# Side-chain recognition between an antibody Fv and TusA

The target is the sulfurtransferase TusA from Actinomycetota, and the binder is an antibody Fv. Every structure and binding effect described here is predicted by computation, not measured.

Target sequence: MSGPEEVLDCRGQRCPLPVINLARRLPELPVGAVVRVLADDPAAAVDIPAWCRMRGQEFVAAHPEGPGYDVRRRH

Starting design: VH: QVQLVQSGAEVKKPGSSVKVSCKASGYTFTKYFIEWVRQAPGQGLEWMGIIDISTGIKSYNQRFKGRVTITADESTSTAYMELSSLRSEDTAVYYCARGEDDNGDELWLWGQGTLVTVSS VL: DIVMTQTPLSLSVTPGQPASISCRSSQSVVTYNGRTLLHWYLQKPGQSPQLLIYEVSNRASGVPDRFSGSGSGTDFTLKISRVEAEDVGVYYCMQNLQTSLTFGQGTKLEIK

Predicted starting complex, target first:
Amino acid sequence: MSGPEEVLDCRGQRCPLPVINLARRLPELPVGAVVRVLADDPAAAVDIPAWCRMRGQEFVAAHPEGPGYDVRRRH
Amino acid sequence: QVQLVQSGAEVKKPGSSVKVSCKASGYTFTKYFIEWVRQAPGQGLEWMGIIDISTGIKSYNQRFKGRVTITADESTSTAYMELSSLRSEDTAVYYCARGEDDNGDELWLWGQGTLVTVSS
Amino acid sequence: DIVMTQTPLSLSVTPGQPASISCRSSQSVVTYNGRTLLHWYLQKPGQSPQLLIYEVSNRASGVPDRFSGSGSGTDFTLKISRVEAEDVGVYYCMQNLQTSLTFGQGTKLEIK
């Protein structure tokens, strides 16, 4: 199965709440696991990749048709 | 070894501010959150806010919005919580705690607490 | 905010007897992948809170096996099979599903 190991539904939340939620949950998953963050605040498109760079995690993809952002735990 | 050590007790007048420090040792300070929780005498635990040390990103309990400022200094491995416009009901023990780690253990590591007394 | 409600708020127990503490959440504390983010803390007199049970039923390191947690949905229970003098303190349930952490009101455990 190629789906994410976890999904965080942060729709309706303003930044930084989706990023904080991501940061709380990602360490709880094995290294290599993918979390999908659902966020409809336009700021998330900037803030989630920025958070990944600052925390040394992998930004995998933004989903072109929806509010999803995939992040992989690197360490 | 792994610990959070907070600044000492303070006595403050109403209307003033207090800044409590929380020094981390024995772990990589930038890897984790610092969260702040307070406890009024004889009362329960109240979450105040969180800082992601590596990014500086913060979130506050809405009850404190505008009065709480959480910061960190990476060079000294120290987090700070400042509460302004103090009232007598702000008399409490203020704790810092480290956020989530690899085991899923939420708030496993706590500082010793800092008593702040606001007396009129 | 998710409201956490504990019962009873105070409990007096004869040493060696069991104790049971209930916690209800105002809404689900379950993640998408089925993890239940309900935790228990003990604050012994004069001390900082300490993690006791995480994710409903997992004992934190060093916690004796006389402590157990259970529950599902919005109803959770902490049990102590045989209360000892060192168990005195205030017990809190807590959820961290939402960014704002919320605690129950606390249950004070005393020895008769």
């Amino acid at each position: 199965m190629s789906g994410p190991e976890e999904v965080l539904d942060c729709r309706g939340q303003r930044c930084p709440l989706p990023v904080i939620n991501l940061a709380r949950r990602l360490p709880e998953l094995p290294v290599g696991a993918v979390v999908r963050v659902l966020a409809d605040d336009p700021a998330a498109a900037v803030d989630i990749p920025a958070w990944c760079r600052m925390r040394g995690q992998e930004f995998v993809a933004a989903h072109p048709e929806g509010p999803g952002y995939d992040v992989r735990r690197r360490h | 070894q792994v610990q959070l050590v907070q600044s000492g007790a303070e006595v403050k007048k109403p209307g003033s501010s207090v800044k409590v420090s929380c020094k981390a040792s024995g772990y990589t300070f930038t890897k984790y959150f610092i969260e702040w929780v307070r406890q009024a005498p004889g009362q329960g635990l109240e979450w105040m806010g969180i800082i992601d040390i590596s990014t500086g990103i913060k979130s506050y309990n809405q009850r404190f919005k505008g009065r709480v400022t959480i910061t960190a200094d990476e060079s000294t491995s120290t987090a700070y919580m400042e509460l302004s416009s103090l009232r007598s009901e702000d008399t409490a023990v203020y704790y810092c705690a480290r956020g989530e780690d690899d085991n899923g253990d939420e708030l496993w590591l706590w500082g010793q607490g800092t008593l702040v007394t606001v007396s009129s | 905010d998710i409201v956490m409600t504990q019962t009873p708020l105070s409990l007096s127990v004869t040493p060696g007897q069991p104790a049971s503490i209930s916690c209800r959440s105002s809404q689900s504390v379950v993640t998408y992948n089925g993890r239940t983010l309900l935790h228990w803390y003990l604050q012994k007199p004069g001390q900082s809170p300490q993690l006791l049970i995480y994710e409903v039923s997992n004992r934190a390191s060093g916690v004796p096996d006389r402590f157990s947690g259970s529950g599902s949905g919005t109803d959770f229970t902490l049990k102590i099979s045989r209360v000892e003098a060192e168990d005195v303190g205030v017990y809190y349930c807590m959820q961290n599903l939402q960014t704002s952490l919320t605690f129950g009101q606390g249950t004070k455990l005393e020895i008769k």

The prefixes H: and L: mark the binder's heavy and light chains, and unprefixed residues belong to the target. Numbering is sequential along each chain.

The starting design sits on a largely helical, arginine-rich surface. H:Glu35 and H:Glu106 form salt bridges with Arg24, and H:Asp52 forms one with Arg55. H:Ile50, H:Ile57 and L:Thr99 cover a nonpolar patch made of Pro16, Leu17 and Ile20. CDR-L1 spans from the strand residues Glu6 and Val7 to the helical Arg25 and Glu28. Each mutant is made from, and compared with, the best design so far.

## L:Thr99Val

In CDR-L3, L:Thr99 rests against Leu17 and Ile20 while its backbone hydrogen-bonds to Arg24. Substituting valine is predicted to boost binding greatly, and the change is carried forward.

Valine keeps these contacts and adds Asn21, and the neighbouring L:Gln98 gains a backbone hydrogen bond to Arg24. Exchanging a hydroxyl for a methyl preserves the branched shape and probably avoids burying a polar group against nonpolar side chains.

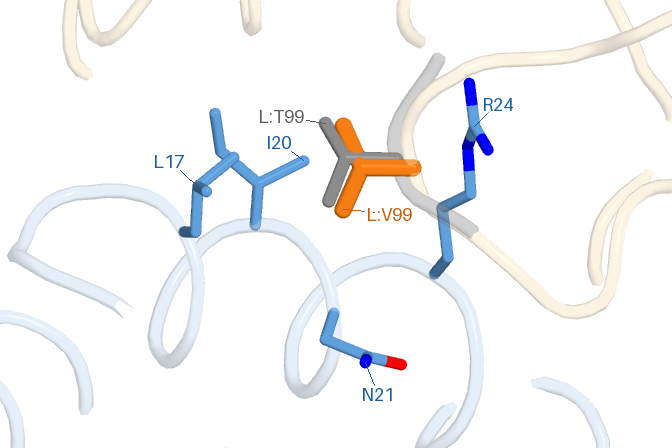
L:Thr99Val with Leu17, Ile20, Asn21 and Arg24, showing the old side chain in gray, the new in orange and target residues in blue. Each close-up shows one of several predicted models, with close polar atoms joined by dashes; some don't hold up in repeat predictions, and the text doesn't count them.

## H:Glu35Arg

This substitution reverses the charge of H:Glu35, the CDR-H1 residue paired with Arg24. The mutant is expected to be a far weaker binder, so glutamate stays.

No reliable placement on the target emerges. The likely cause is that a salt bridge gives way to repulsion between two bulky cations.

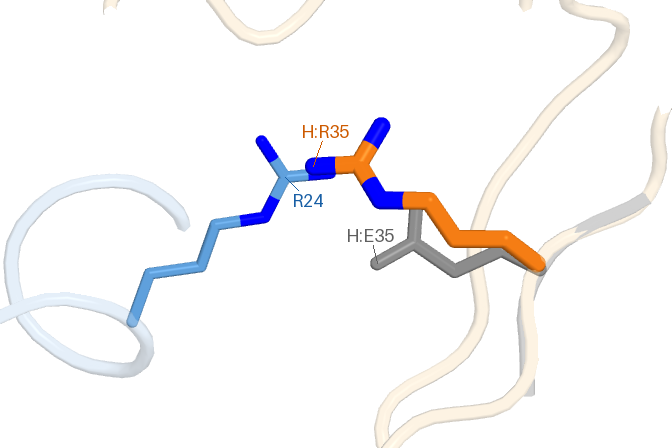
H:Glu35Arg laid onto the earlier design's pose, beside Arg24.

## H:Phe33Leu

Also in CDR-H1, H:Phe33 lies against Ala23 and Arg24. Leucine in its place is predicted to be advantageous and joins the best design so far.

Leucine touches the same residues, but hydrogen bonds appear nearby, from the H:Lys31 backbone to Arg55 and from H:Asp52 to Trp51. A smaller side chain that is still nonpolar may let the surrounding loops settle closer.

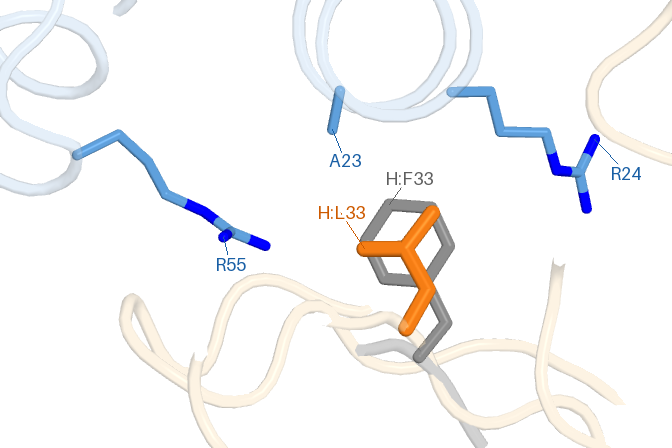
H:Phe33Leu with Ala23, Arg24 and Arg55.

## L:Asn96Ser

L:Asn96 of CDR-L3 hydrogen-bonds to Arg25 through its backbone. The serine mutant scores about level with the best design so far and is not retained.

The bond persists, as suits a contact made by the main chain. H:Glu106 gains a salt bridge with Arg25, without evident benefit.

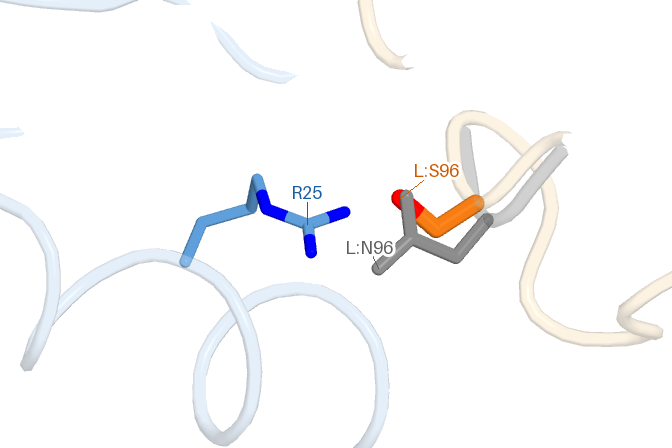
L:Asn96Ser beside Arg25.

## H:Ser54Leu

In CDR-H2, H:Ser54 makes a hydrogen bond to Arg55. With leucine here, the design is expected to be a stronger binder, and the substitution is kept.

Leucine gives up the hydrogen bond and lies against Arg55 instead. That arginine already has polar partners in H:Asp52 and the H:Lys31 backbone, so nonpolar cover may be worth more than another hydrogen bond.

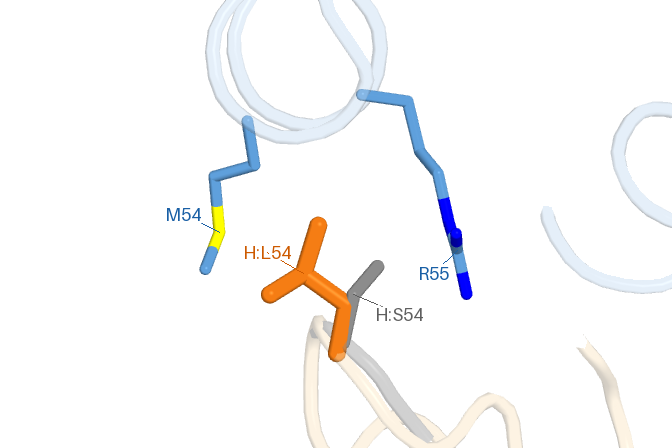
H:Ser54Leu with Met54 and Arg55.

## H:Thr55Tyr

The adjacent H:Thr55 now contacts Trp51 and Met54. Tyrosine is predicted to be tolerated but no better, and threonine remains.

Tyrosine extends the contact to Val19 and Ala50 and hydrogen-bonds to both the side chain and backbone of Asp47. H:Leu54 also reaches Met54, and H:Ile57 reaches Val19. These added contacts do not explain the unchanged outcome.

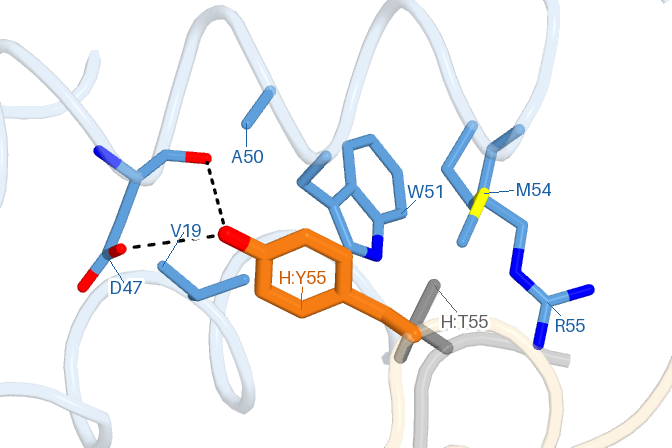
H:Thr55Tyr among Val19, Asp47, Ala50, Trp51, Met54 and Arg55.

## L:Leu37Lys

L:Leu37 of CDR-L1 leans on Arg25. Replacing it with lysine leaves predicted binding about the same, and the mutant is set aside.

Lysine forms a salt bridge with Glu28 but brings its positive charge near Arg25. Meanwhile L:Arg35 is no longer close to Arg25 and hydrogen-bonds to the Glu28 backbone. The gains and costs plausibly cancel.

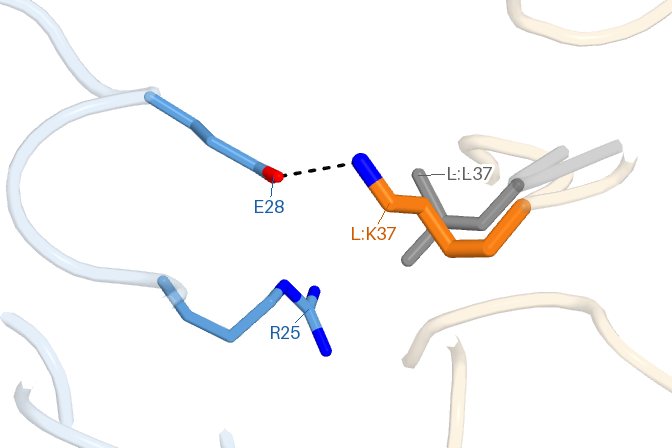
L:Leu37Lys with Arg25 and Glu28.

## H:Leu54Phe

Here an aromatic ring replaces the CDR-H2 leucine that covers Arg55. The mutant scores below the best design so far, which keeps leucine.

Phenylalanine contacts Met54 instead of Arg55. Since leucine outperforms both serine and phenylalanine, the position seems to reward nonpolar contact with the arginine itself more than sheer size.

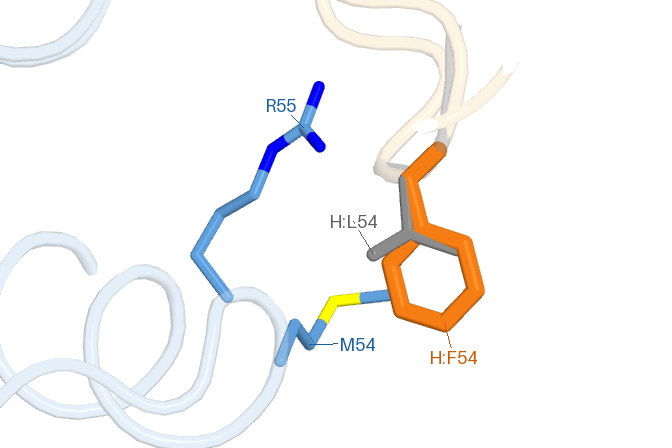
H:Leu54Phe with Met54 and Arg55.

## L:Leu37Phe

L:Leu37, in contact with Arg25, is next exchanged for phenylalanine. This is predicted to diminish binding and is not adopted.

The ring still meets Arg25, and L:Arg35 is relieved of that like-charged neighbour, but H:Leu33 loses contact with Arg24. A rigid ring may shift the fit in a way that the more flexible leucine and lysine do not.

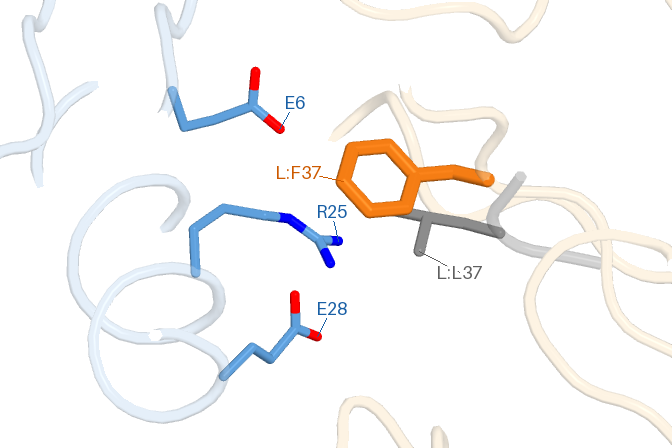
L:Leu37Phe with Glu6, Arg25 and Glu28.

## H:Asp105Ala

In the best design so far, H:Asp105 of CDR-H3 lies against Arg24 and forms a salt bridge with it. Trimming it to alanine is predicted to be neutral, and aspartate stays.

Alanine has no lasting contact with the target, but H:Glu106 takes over both interactions with Arg24. The neighbouring acids appear able to stand in for each other.

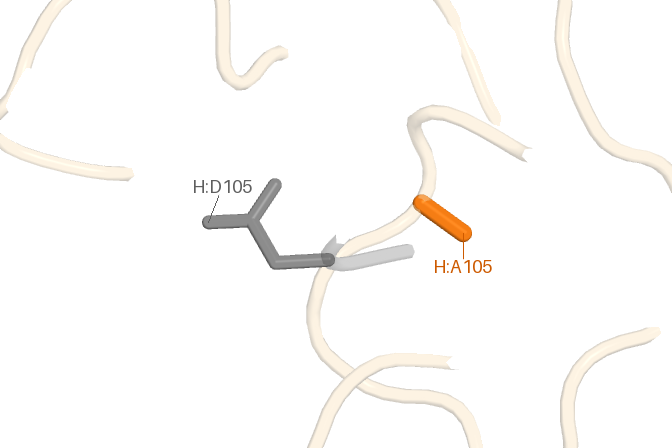
H:Asp105Ala, with the old binder laid onto the new pose and no target residue near enough to draw.

## L:Arg35Asn

L:Arg35 in CDR-L1 rests on Glu28 and pairs with its charge, although it also lies near Arg25. Asparagine here is predicted to be damaging, so arginine is retained.

The shorter, neutral side chain only grazes Glu6. Losing the Glu28 salt bridge apparently costs more than is saved by removing repulsion from Arg25.

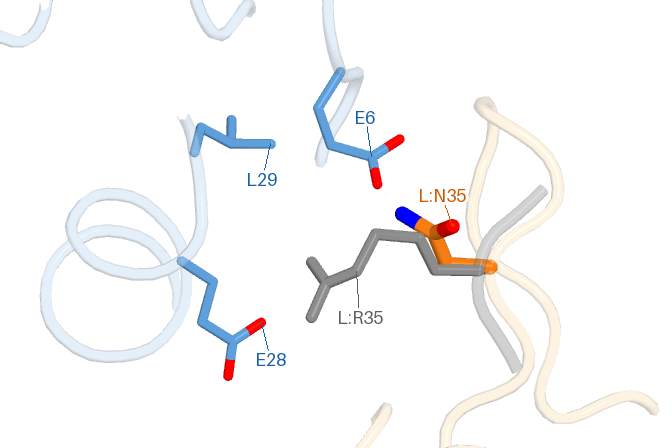
L:Arg35Asn with Glu6, Glu28 and Leu29.

## L:Asn33Tyr

In the same loop, L:Asn33 hydrogen-bonds to the Glu5 backbone, and it touches Glu6 and bonds to it through its own backbone. The tyrosine mutant scores on a par with the best design so far and is not kept.

Tyrosine lies along Pro4 through Val7 and bonds to the Pro4 backbone, while H:Glu100 comes near the like-charged Glu28. Broader packing may just offset this repulsion and the lost bonds.

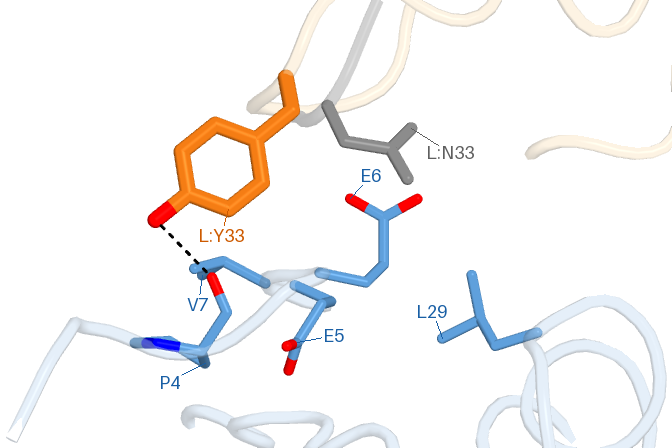
L:Asn33Tyr with Pro4, Glu5, Glu6, Val7 and Leu29.

## L:Tyr32Phe

L:Tyr32 covers Glu6 and Val7, and its backbone hydrogen-bonds to Glu6. Removing its hydroxyl is predicted to be tolerated without gain, so tyrosine remains.

Phenylalanine reproduces these contacts, suggesting that the ring and main chain do the work.

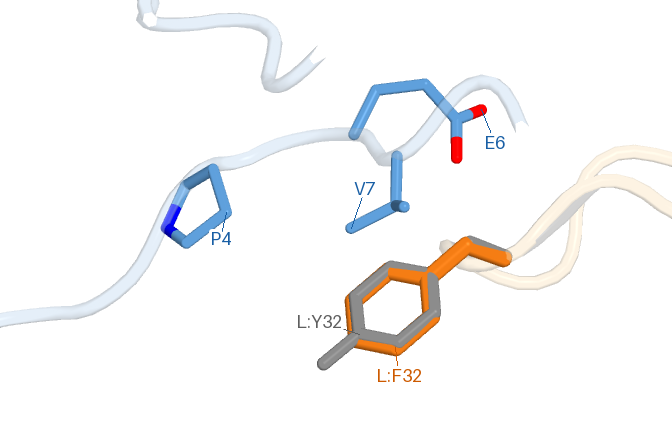
L:Tyr32Phe with Pro4, Glu6 and Val7.

## H:Leu33Asp

This substitution puts a carboxylate where H:Leu33 meets Ala23 and Arg24. It is predicted to diminish binding sharply, and leucine stays.

Aspartate merely brushes Arg55. Although H:Glu106 gains a salt bridge with Arg24, H:Lys31 loses its bond to Arg55, H:Ile50 its contact with Arg24, and L:Val99 its contact with Asn21. Despite the nearby arginines, this site probably needs the nonpolar surface that leucine or phenylalanine supplies.

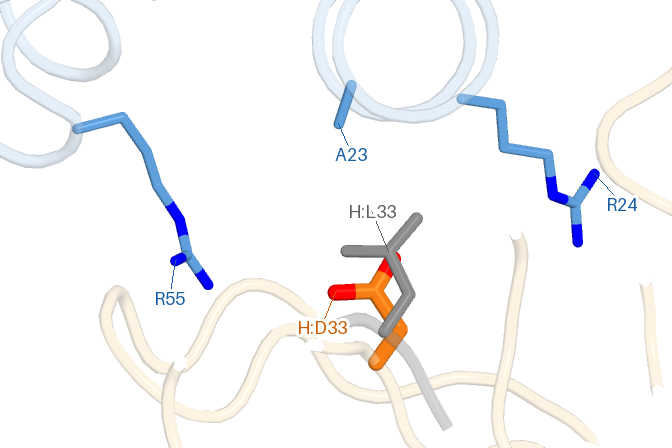
H:Leu33Asp with Ala23, Arg24 and Arg55.

## H:Gly104Asn

H:Gly104 of CDR-H3 makes only glancing contact with Glu28. With asparagine, the design is expected to bind about as well, and glycine is kept.

The new side chain rests against Glu28 but adds no hydrogen bond, so the contact is probably too modest to matter.

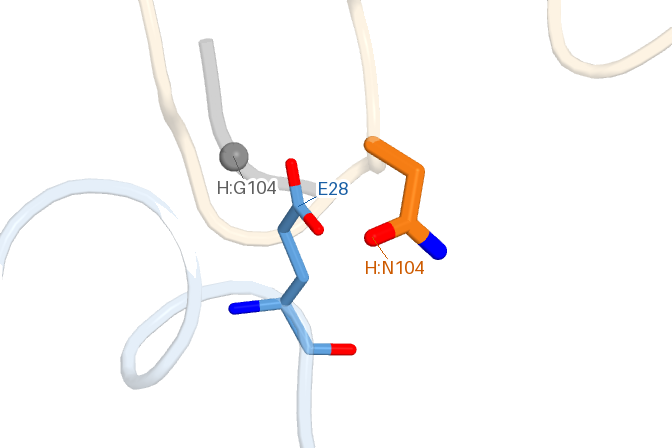
H:Gly104Asn beside Glu28, with the old binder laid onto the new pose.

## H:Ser59Gly

H:Ser59 in CDR-H2 skims Leu17 and Ile20. Changing it to glycine is predicted to make little difference and is not carried forward.

Glycine keeps a faint contact with Ile20, and H:Ile57 picks up Val19. The serine side chain seems to contribute little.

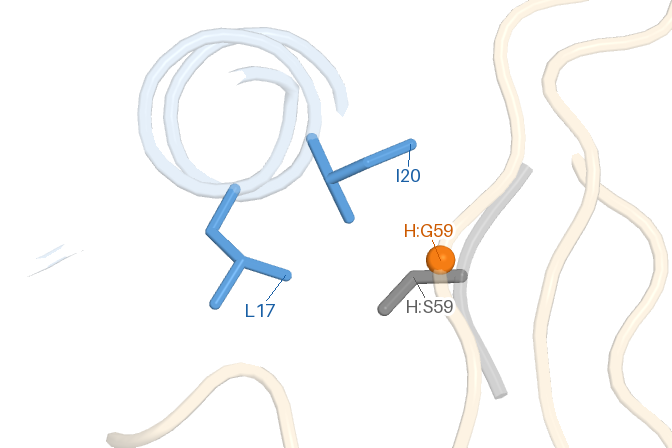
H:Ser59Gly with Leu17 and Ile20.

## The final design and what TusA asks of a binder

The best design overall is L:Thr99Val + H:Phe33Leu + H:Ser54Leu. It is expected to be a far stronger binder than the start, and its interface is modelled with confidence.

Final design: VH: QVQLVQSGAEVKKPGSSVKVSCKASGYTFTKYLIEWVRQAPGQGLEWMGIIDILTGIKSYNQRFKGRVTITADESTSTAYMELSSLRSEDTAVYYCARGEDDNGDELWLWGQGTLVTVSS VL: DIVMTQTPLSLSVTPGQPASISCRSSQSVVTYNGRTLLHWYLQKPGQSPQLLIYEVSNRASGVPDRFSGSGSGTDFTLKISRVEAEDVGVYYCMQNLQVSLTFGQGTKLEIK

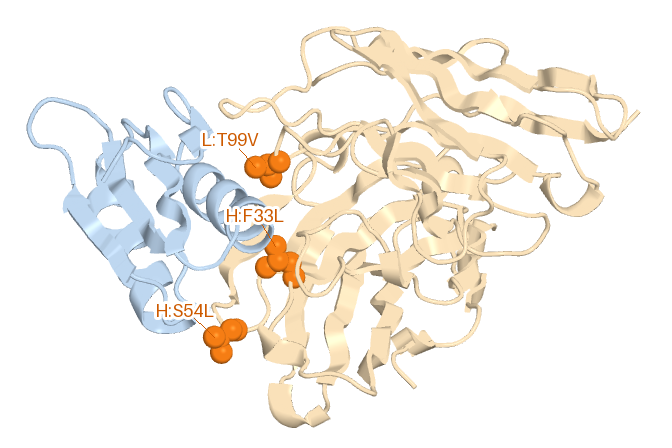
The final complex, with the target in pale blue, the binder in pale orange and the side chains that differ from the start as orange spheres.

The predictions favor giving the target's arginines both charged partners and nonpolar cover. Arg24 takes an acid at H:35, with further pairing from either H:Asp105 or H:Glu106. Arg55 pairs with H:Asp52, although that position is not varied here. Glu28 is better served by a long cation at L:35 than by a short amide.

They also favor aliphatic side chains of moderate size: valine at L:99 against Leu17 and Ile20, leucine at H:33 against Ala23 and Arg24, and leucine at H:54 against Arg55. Positions that bond through the backbone, such as L:32 and L:96, accept conservative changes, while extra contact at H:55, H:104 or L:33 brings no predicted gain.

The choices predicted to harm binding are phenylalanine at H:54 or L:37, loss of the L:35 salt bridge and, most of all, a positive charge at H:35 or a carboxylate at H:33.